Biochemist: The target is a DUF2283 domain-containing protein from Methanosphaera: MDKYDYDIDVDAFVLRKSEYNYAYSIDITSEIIIDVDDKKNLIGIEFLDASKVLNVNPEVLVRPKKIIAEIKSRNDGINLIMKFEFDNLIREIDTPISTMFNNNEALIVTE

The starting nanobody is: QLQLVESGGGLVQAGGSLRLSCTASGRTRYMGWFRQGPGKEREFVALIRLSSGKTYYADSVKGRFTISRDNAKNTLYLQMNSLKSEDTAVYYCAAGDSLYYLLHERQYWGKGTRVTVSS

Computed backbone of the complex, before any changes:
């Protein structure tokens, strides 16, 4: 089962696959960092300044109902797509990526 | 694999200042300082994201300690001002590629440098 941990004091969270064979990280934005294994599979995400980027109260990030993160190939590029479900609100991230990935398996965390 | 070498520890009077240094053998995303006082668990002191310069401080040191870096020399500094007896500890340089995991799993550590604050 994929894991989610939020540190309210530094306003950062991580998503991590249950099998976490870390090789290196890639900055997608100044606030979004992805972790990959040695075969360039997505195995984790670190999200900085999370309450500010998502425009939510930090306490909302303590117990999300569902988070889905995946890499999608489109006709004109590759994007990181994230969907956050909280009690009464939804947030989405859709940002282009400048690097290629071998596998498009999603990270999924549910309450 | 990453090696960290601390220096600058010593004996200092309360109210005084001291600057710690840490040189890294390679590149990393985050560096910082932890400390362990007598009979206490290791605790977070300060961290910096090397690319942006963004800093994070424990509440107990905010306003008194300043973390900084010299990227050309792969060197991290901790300027400690207004020192108190409770700042007495072995100070450890730490490094990692994730802010969260560095705070909670302590990926790479130096051997430490002792700071003693006398009254």
């Amino acid at each position: 089962m994929d894991k989610y941990d939020y540190d309210i004091d530094v306003d950062a969270f991580v998503l991590r696959k249950s099998e976490y064979n870390y090789a290196y990280s890639i900055d997608i934005t100044s606030e979004i960092i992805i972790d990959v294994d040695d075969k360039k599979n997505l195995i984790g995400i670190e999200f900085l300044d999370a309450s500010k980027v998502l425009n939510v109260n930090p306490e909302v990030l303590v117990r999300p109902k569902k988070i889905i993160a995946e890499i999608k190939s489109r006709n004109d590029g590759i994007n990181l797509i994230m969907k956050f479900e909280f009690d009464n609100l939804i947030r989405e991230i859709d940002t282009p990526i400048s690097t290629m990935f071998n596998n498009n398996e999603a990270l999924i965390v549910t309450e | 694999q990453l090696q960290l070498v601390e220096s600058g520890g010593g004996l200092v009077q309360a109210g005084g200042s001291l600057r710690l240094s840490c040189t890294a053998s390679g590149r990393t995303r985050y560096m910082g300082w932890f400390r362990q006082g007598p009979g206490k668990e290791r605790e977070f002191v300060a961290l910096i994201r090397l690319s942006s310069g963004k800093t994070y401080y424990a509440d107990s040191v905010k306003g008194r300690f300043t973390i900084s870096r010299d990227n050309a020399k792969n060197t991290l500094y901790l300027q400690m001002n207004s020192l108190k007896s409770e700042d007495t500890a072995v100070y450890y340089c730490a490094a990692g590629d994730s802010l969260y995991y560095l705070l909670h799993e302590r990926q790479y550590w130096g051997k430490g440098t002792r700071v003693t604050v006398s009254s």

How does it sit?

Structural biologist: Every structure and outcome here is computed, with nothing measured. Numbering runs sequentially along each chain. Nanobody L99, Y100 and Y101 cover a patch including target V10, V14, Y20 and L48, and the loop's backbone hydrogen-bonds to target E46. Nanobody R29 and R49 form salt bridges with target D27.

Biochemist: How do the nanobody swaps Y100L and H104G affect binding?

Structural biologist: Negatively, by prediction. Y100 lies against target D5, D7 and V14, and H104 hydrogen-bonds to that same D7. The variant cannot be placed reliably, so its contacts are unknown.

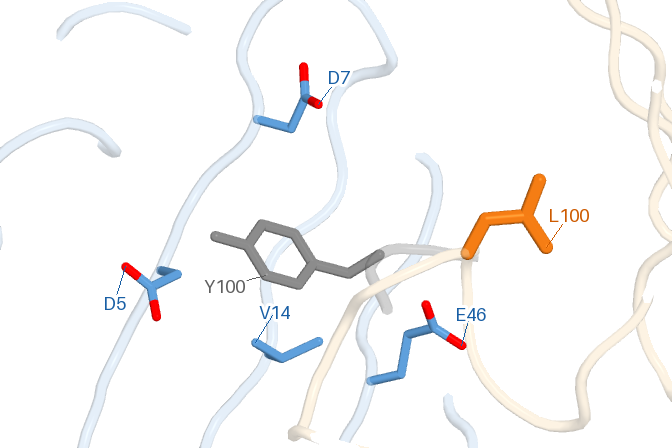
Y100L overlaid on the earlier pose near target D5, D7 and V14, with the old side chain gray, the new orange and target residues blue. The close-ups each come from a single predicted structure, whose polar contacts are dashed; only those that persist from model to model count as bonds in the text.

Biochemist: Does it bind better with Y30F and S52D?

Structural biologist: Yes, far better in the model, and this becomes the baseline. Neither site explains it directly: F30 only grazes target E46, and D52 makes no lasting contact. The nanobody shifts, however, pairing its R29 with target E46 and bringing its F44 against target D9. Either swap could be responsible.

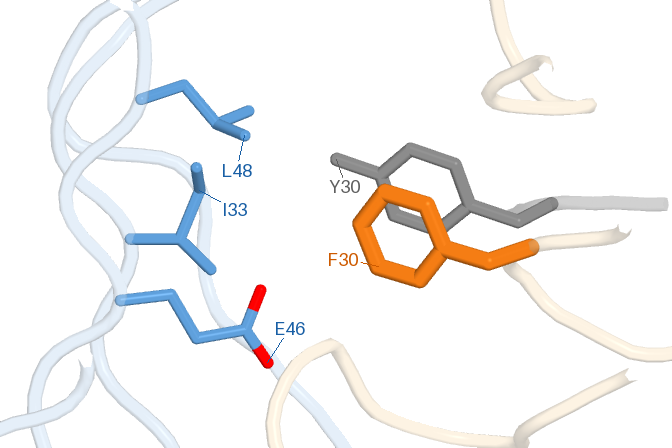
Y30F with target I33, E46 and L48.

Biochemist: Do Y100Q and L103R leave binding better or worse than the baseline?

Structural biologist: Far worse, as modelled. Y100 rests on target D5, V14, R16 and Y20, whereas glutamine finds no stable partner. R103 loses leucine's contact with target V10, and the pose moves. Polar side chains probably suit these valines poorly.

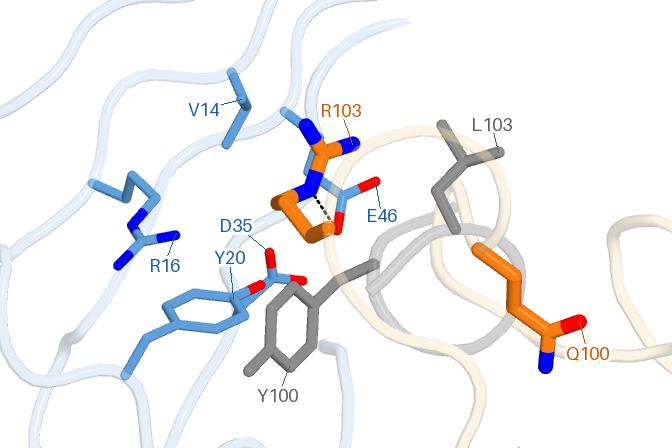
Y100Q and L103R, with the old binder overlaid on the new pose, near target V14, R16 and Y20.

Biochemist: Would R29F and S98I be worth keeping?

Structural biologist: No, predicted binding declines sharply. Phenylalanine cannot reproduce R29's salt bridge to target E46, and isoleucine lacks the hydroxyl of S98, which hydrogen-bonds to target Y20. Those are plausible causes, but no dependable pose emerges.

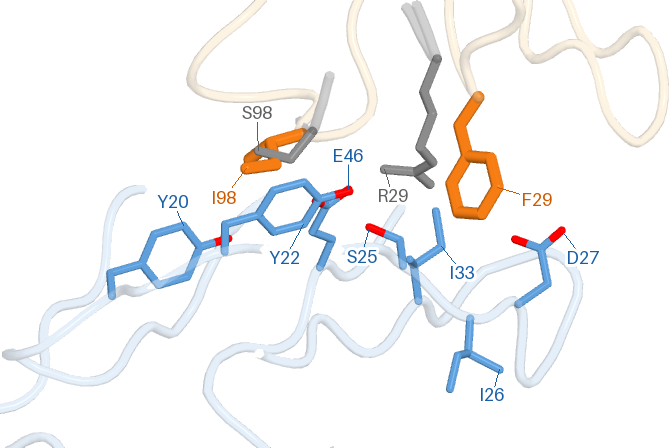
R29F and S98I with target Y20, Y22, S25 and E46.

Biochemist: What do R49V and Y100L do to the strength of the complex?

Structural biologist: They are expected to weaken it. Valine loses R49's hydrogen bond to the backbone of target S30, probably for lack of reach and a donor. L100 keeps tyrosine's packing partners but gives up its hydrogen bond to target R16.

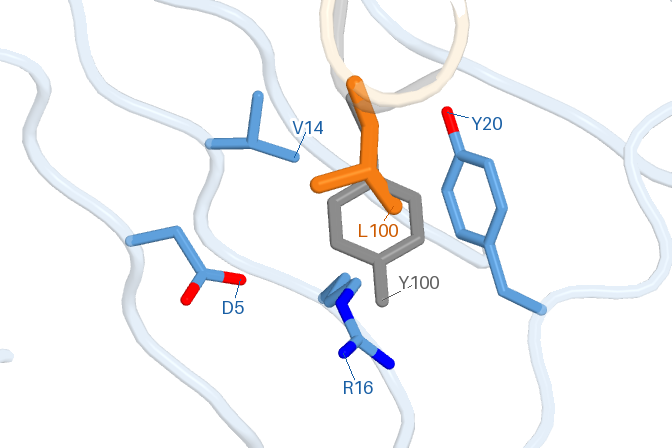
Y100L with target D5, V14, R16 and Y20.

Biochemist: How would you describe the impact of Y56R, L99V and Y100L?

Structural biologist: Strongly negative, the prediction says. R56 leaves target L48 and D49 and puts a positive charge near target K52. The shorter V99 loses target V14 and L48, while L100 loses target R16 and Y20. Repulsion and thinner packing may both contribute.

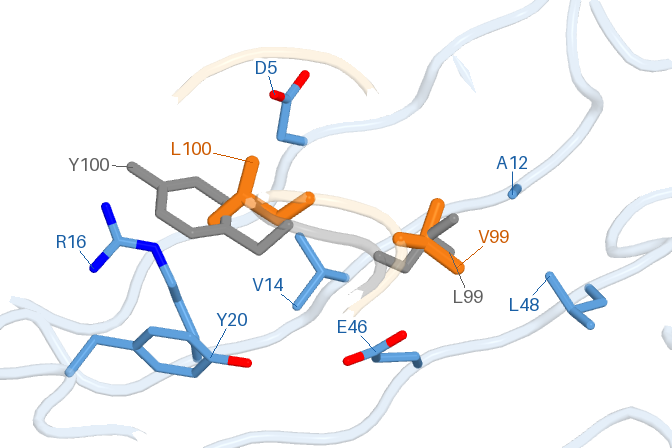
L99V and Y100L with target V14, R16, Y20 and L48.

Biochemist: Is binding better with L99G and Y100L?

Structural biologist: No, it is predicted to be far worse. Glycine removes the side chain that covers target V14, E46 and L48, and may loosen the loop. With the variant's placement uncertain, that remains an inference.

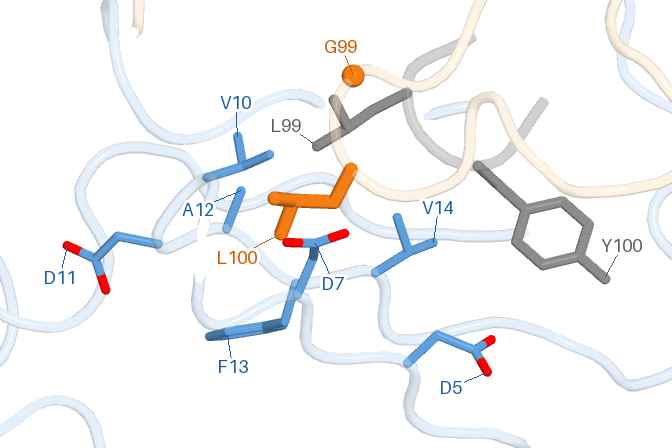
L99G and Y100L overlaid on the earlier pose near target V10, A12 and V14.

Biochemist: Tell me whether S98T and Y101L leave it better or worse.

Structural biologist: Neither; computed binding looks about equal, so the baseline stays. Threonine retains a hydroxyl and the hydrogen bond to target Y20, and also touches target E46. L101 sits against target Y20 and Y22, as the tyrosine does.

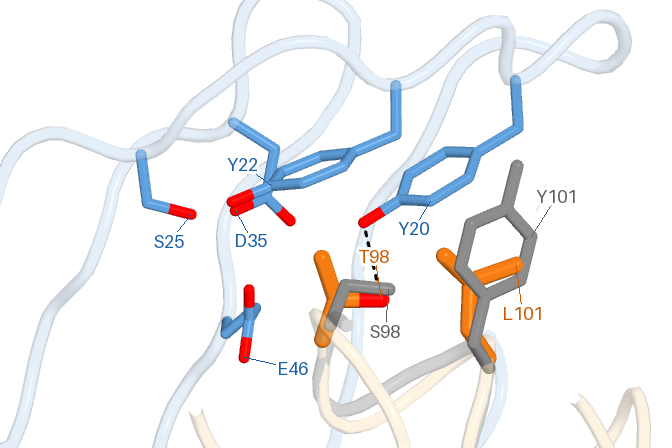
S98T and Y101L with target Y20, Y22 and E46.

Biochemist: Are S98T, Y100L and Y101F worth adopting together?

Structural biologist: Yes, modelled binding improves, and all three enter the baseline. T98 again adds contact with target E46, L100 fits against target V14, R16 and Y20, and F101 keeps a ring against target Y20 and Y22. Y100L also appears in losing trials, so its effect may depend on the accompanying swaps.

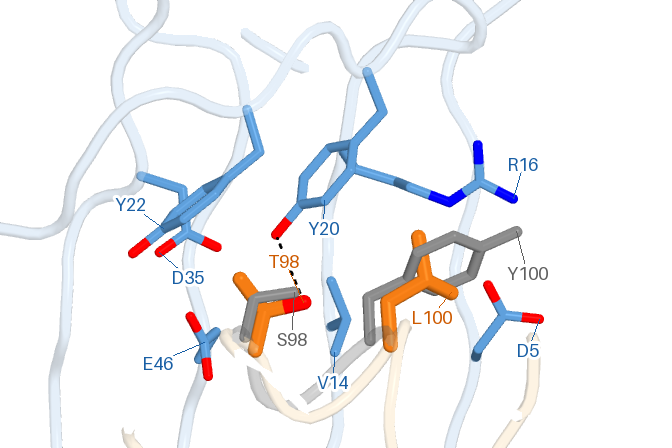
Y100L and S98T with target V14, R16, Y20 and E46.

Biochemist: What do R49K and L100P do to the complex?

Structural biologist: They greatly weaken it, by prediction. K49 preserves the hydrogen bond to target S30, but P100 keeps only target V14, losing R16 and Y20. Nanobody T98 and F101 also lose contacts with target Y20, suggesting that proline distorts the loop.

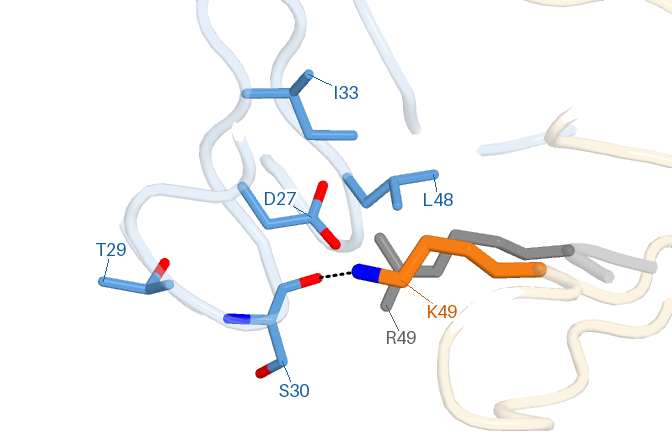
R49K with target D27, S30 and L48.

Biochemist: What is the impact of R49T and L103V?

Structural biologist: Very negative in the model. T49 loses the bond to target S30, and V103 merely brushes target D5, where leucine covers target D7 and V10. Both replacements may be too short.

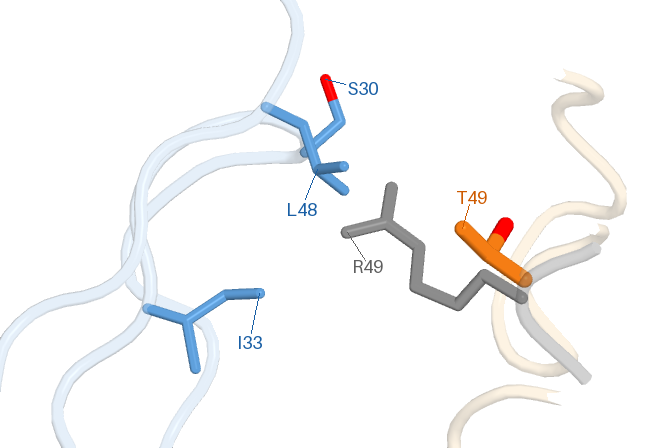
R49T with target S30, I33 and L48.

Biochemist: Do D97N, F101Y and L103T improve binding?

Structural biologist: No, the prediction is far worse. N97 still meets target Y22, but Y101 leaves target Y20 and Y22, and T103 trades target D7 and V10 for D5. Tyrosine packs well at 101 in earlier designs, so I suspect L103T, though this trial doesn't isolate it.

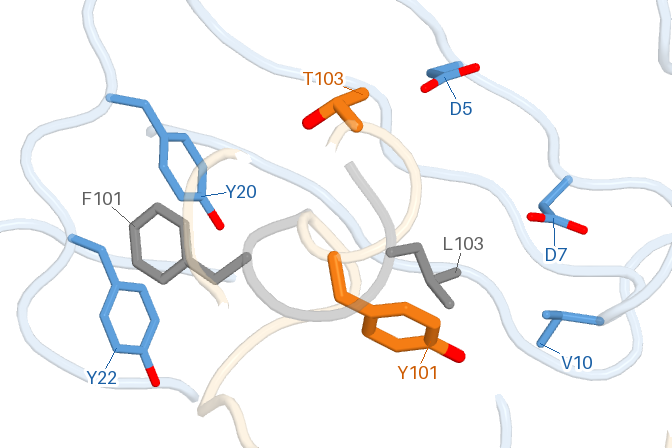
F101Y and L103T with target D7, V10, Y20 and Y22.

Biochemist: Better or worse with F101L and H104G?

Structural biologist: Neither; expected binding is about equal, and the baseline stands. Position 101 lets go of target Y20 and Y22, and 104 of target D5. Those contacts seem dispensable, or are offset by new ones, such as nanobody L102 against target D7.

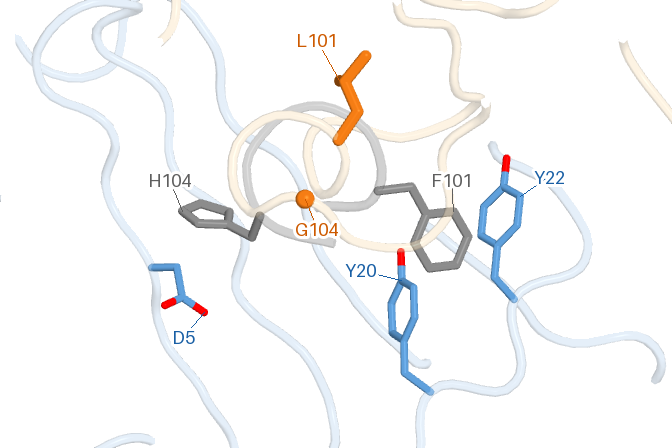
F101L and H104G with target D5, Y20 and Y22.

Biochemist: Would you keep Y56N and L103E?

Structural biologist: No, computed binding falls steeply. N56 gains hydrogen bonds to target V10 and D49 but loses target L48. E103 abandons leucine's contacts with target D7 and V10, perhaps because the aspartate repels it.

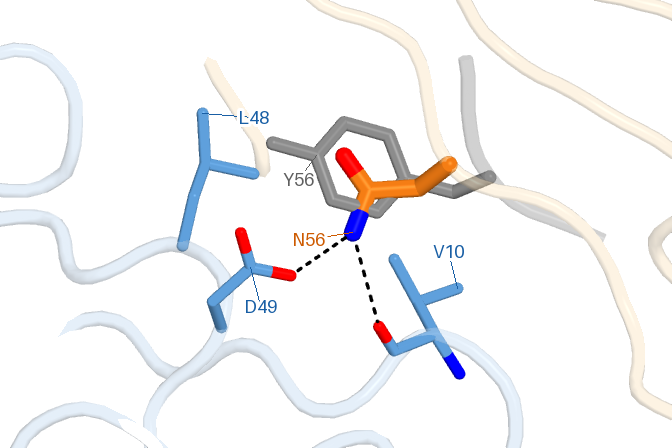
Y56N with target V10, L48 and D49.

Biochemist: How do R49K and G96A change the strength of the complex?

Structural biologist: They are predicted to strengthen it, and both join the baseline. Lysine keeps the bond to target S30's backbone, adds a salt bridge to target D27 and leans on target L48. Like the glycine, A96 has no regular target partner, but it might steady the loop, so the credit cannot be divided.

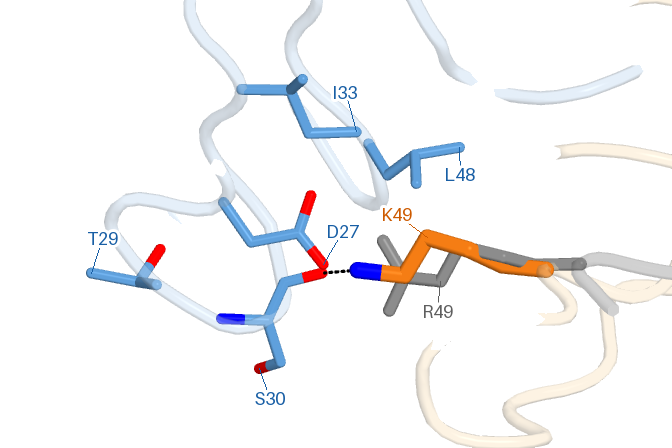
R49K with target D27, S30, I33 and L48.

Biochemist: What effect do L50W and T55A have?

Structural biologist: A negative one, as modelled. Neither position holds the target before or after. Nanobody K49 loses target L48, and nanobody K54 exchanges target S30 for D49, so the cause may be indirect.

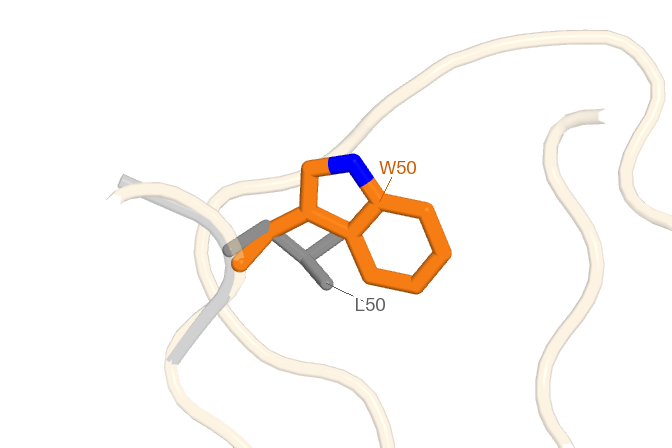
L50W, with no target residue close enough to draw.

Biochemist: Does it bind better with F101S and R106A?

Structural biologist: No, about the same by prediction, so neither is kept. Serine loses the ring's packing against target Y20 and Y22, while 106 stays unengaged. Nanobody L99 picks up target V14, which may compensate.

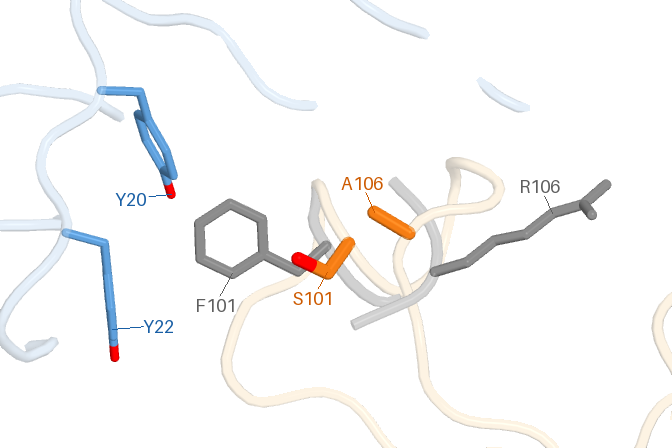
F101S and R106A with target Y20 and Y22.

Biochemist: Which design is best overall?

Structural biologist: The one carrying Y30F, R49K, S52D, G96A, S98T, Y100L and Y101F. Its interface is modelled with confidence, and it is predicted to bind far better than the start: QLQLVESGGGLVQAGGSLRLSCTASGRTRFMGWFRQGPGKEREFVALIKLSDGKTYYADSVKGRFTISRDNAKNTLYLQMNSLKSEDTAVYYCAAADTLLFLLHERQYWGKGTRVTVSS

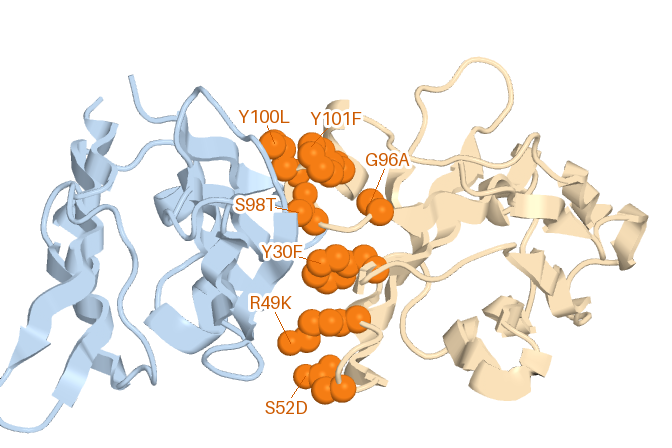
The final complex, with the target pale blue, the nanobody pale orange and side chains that differ from the start as orange spheres.

Biochemist: So what does this target want from a binder?

Structural biologist: The predictions favor a hydrophobic loop flanked by positive charges. In the nanobody, that means leucine at 99 against target E46 and L48, leucine or tyrosine at 100 over target V14, R16 and Y20, and leucine at 103 against target D7 and V10. Serine or threonine suits 98, beside the target's tyrosines, and tyrosine suits 56, against target L48. Arginine at 29 and lysine at 49 complement the acidic patch around target D27 and E46. Nanobody F30 and D52 are favored as a pair, while 101 and 104 appear more forgiving.

The predictions disfavor designs that shorten 49 or 99, put glutamine or proline at 100, or make 103 smaller or charged. Because every trial combines swaps, each single-position preference remains an inference.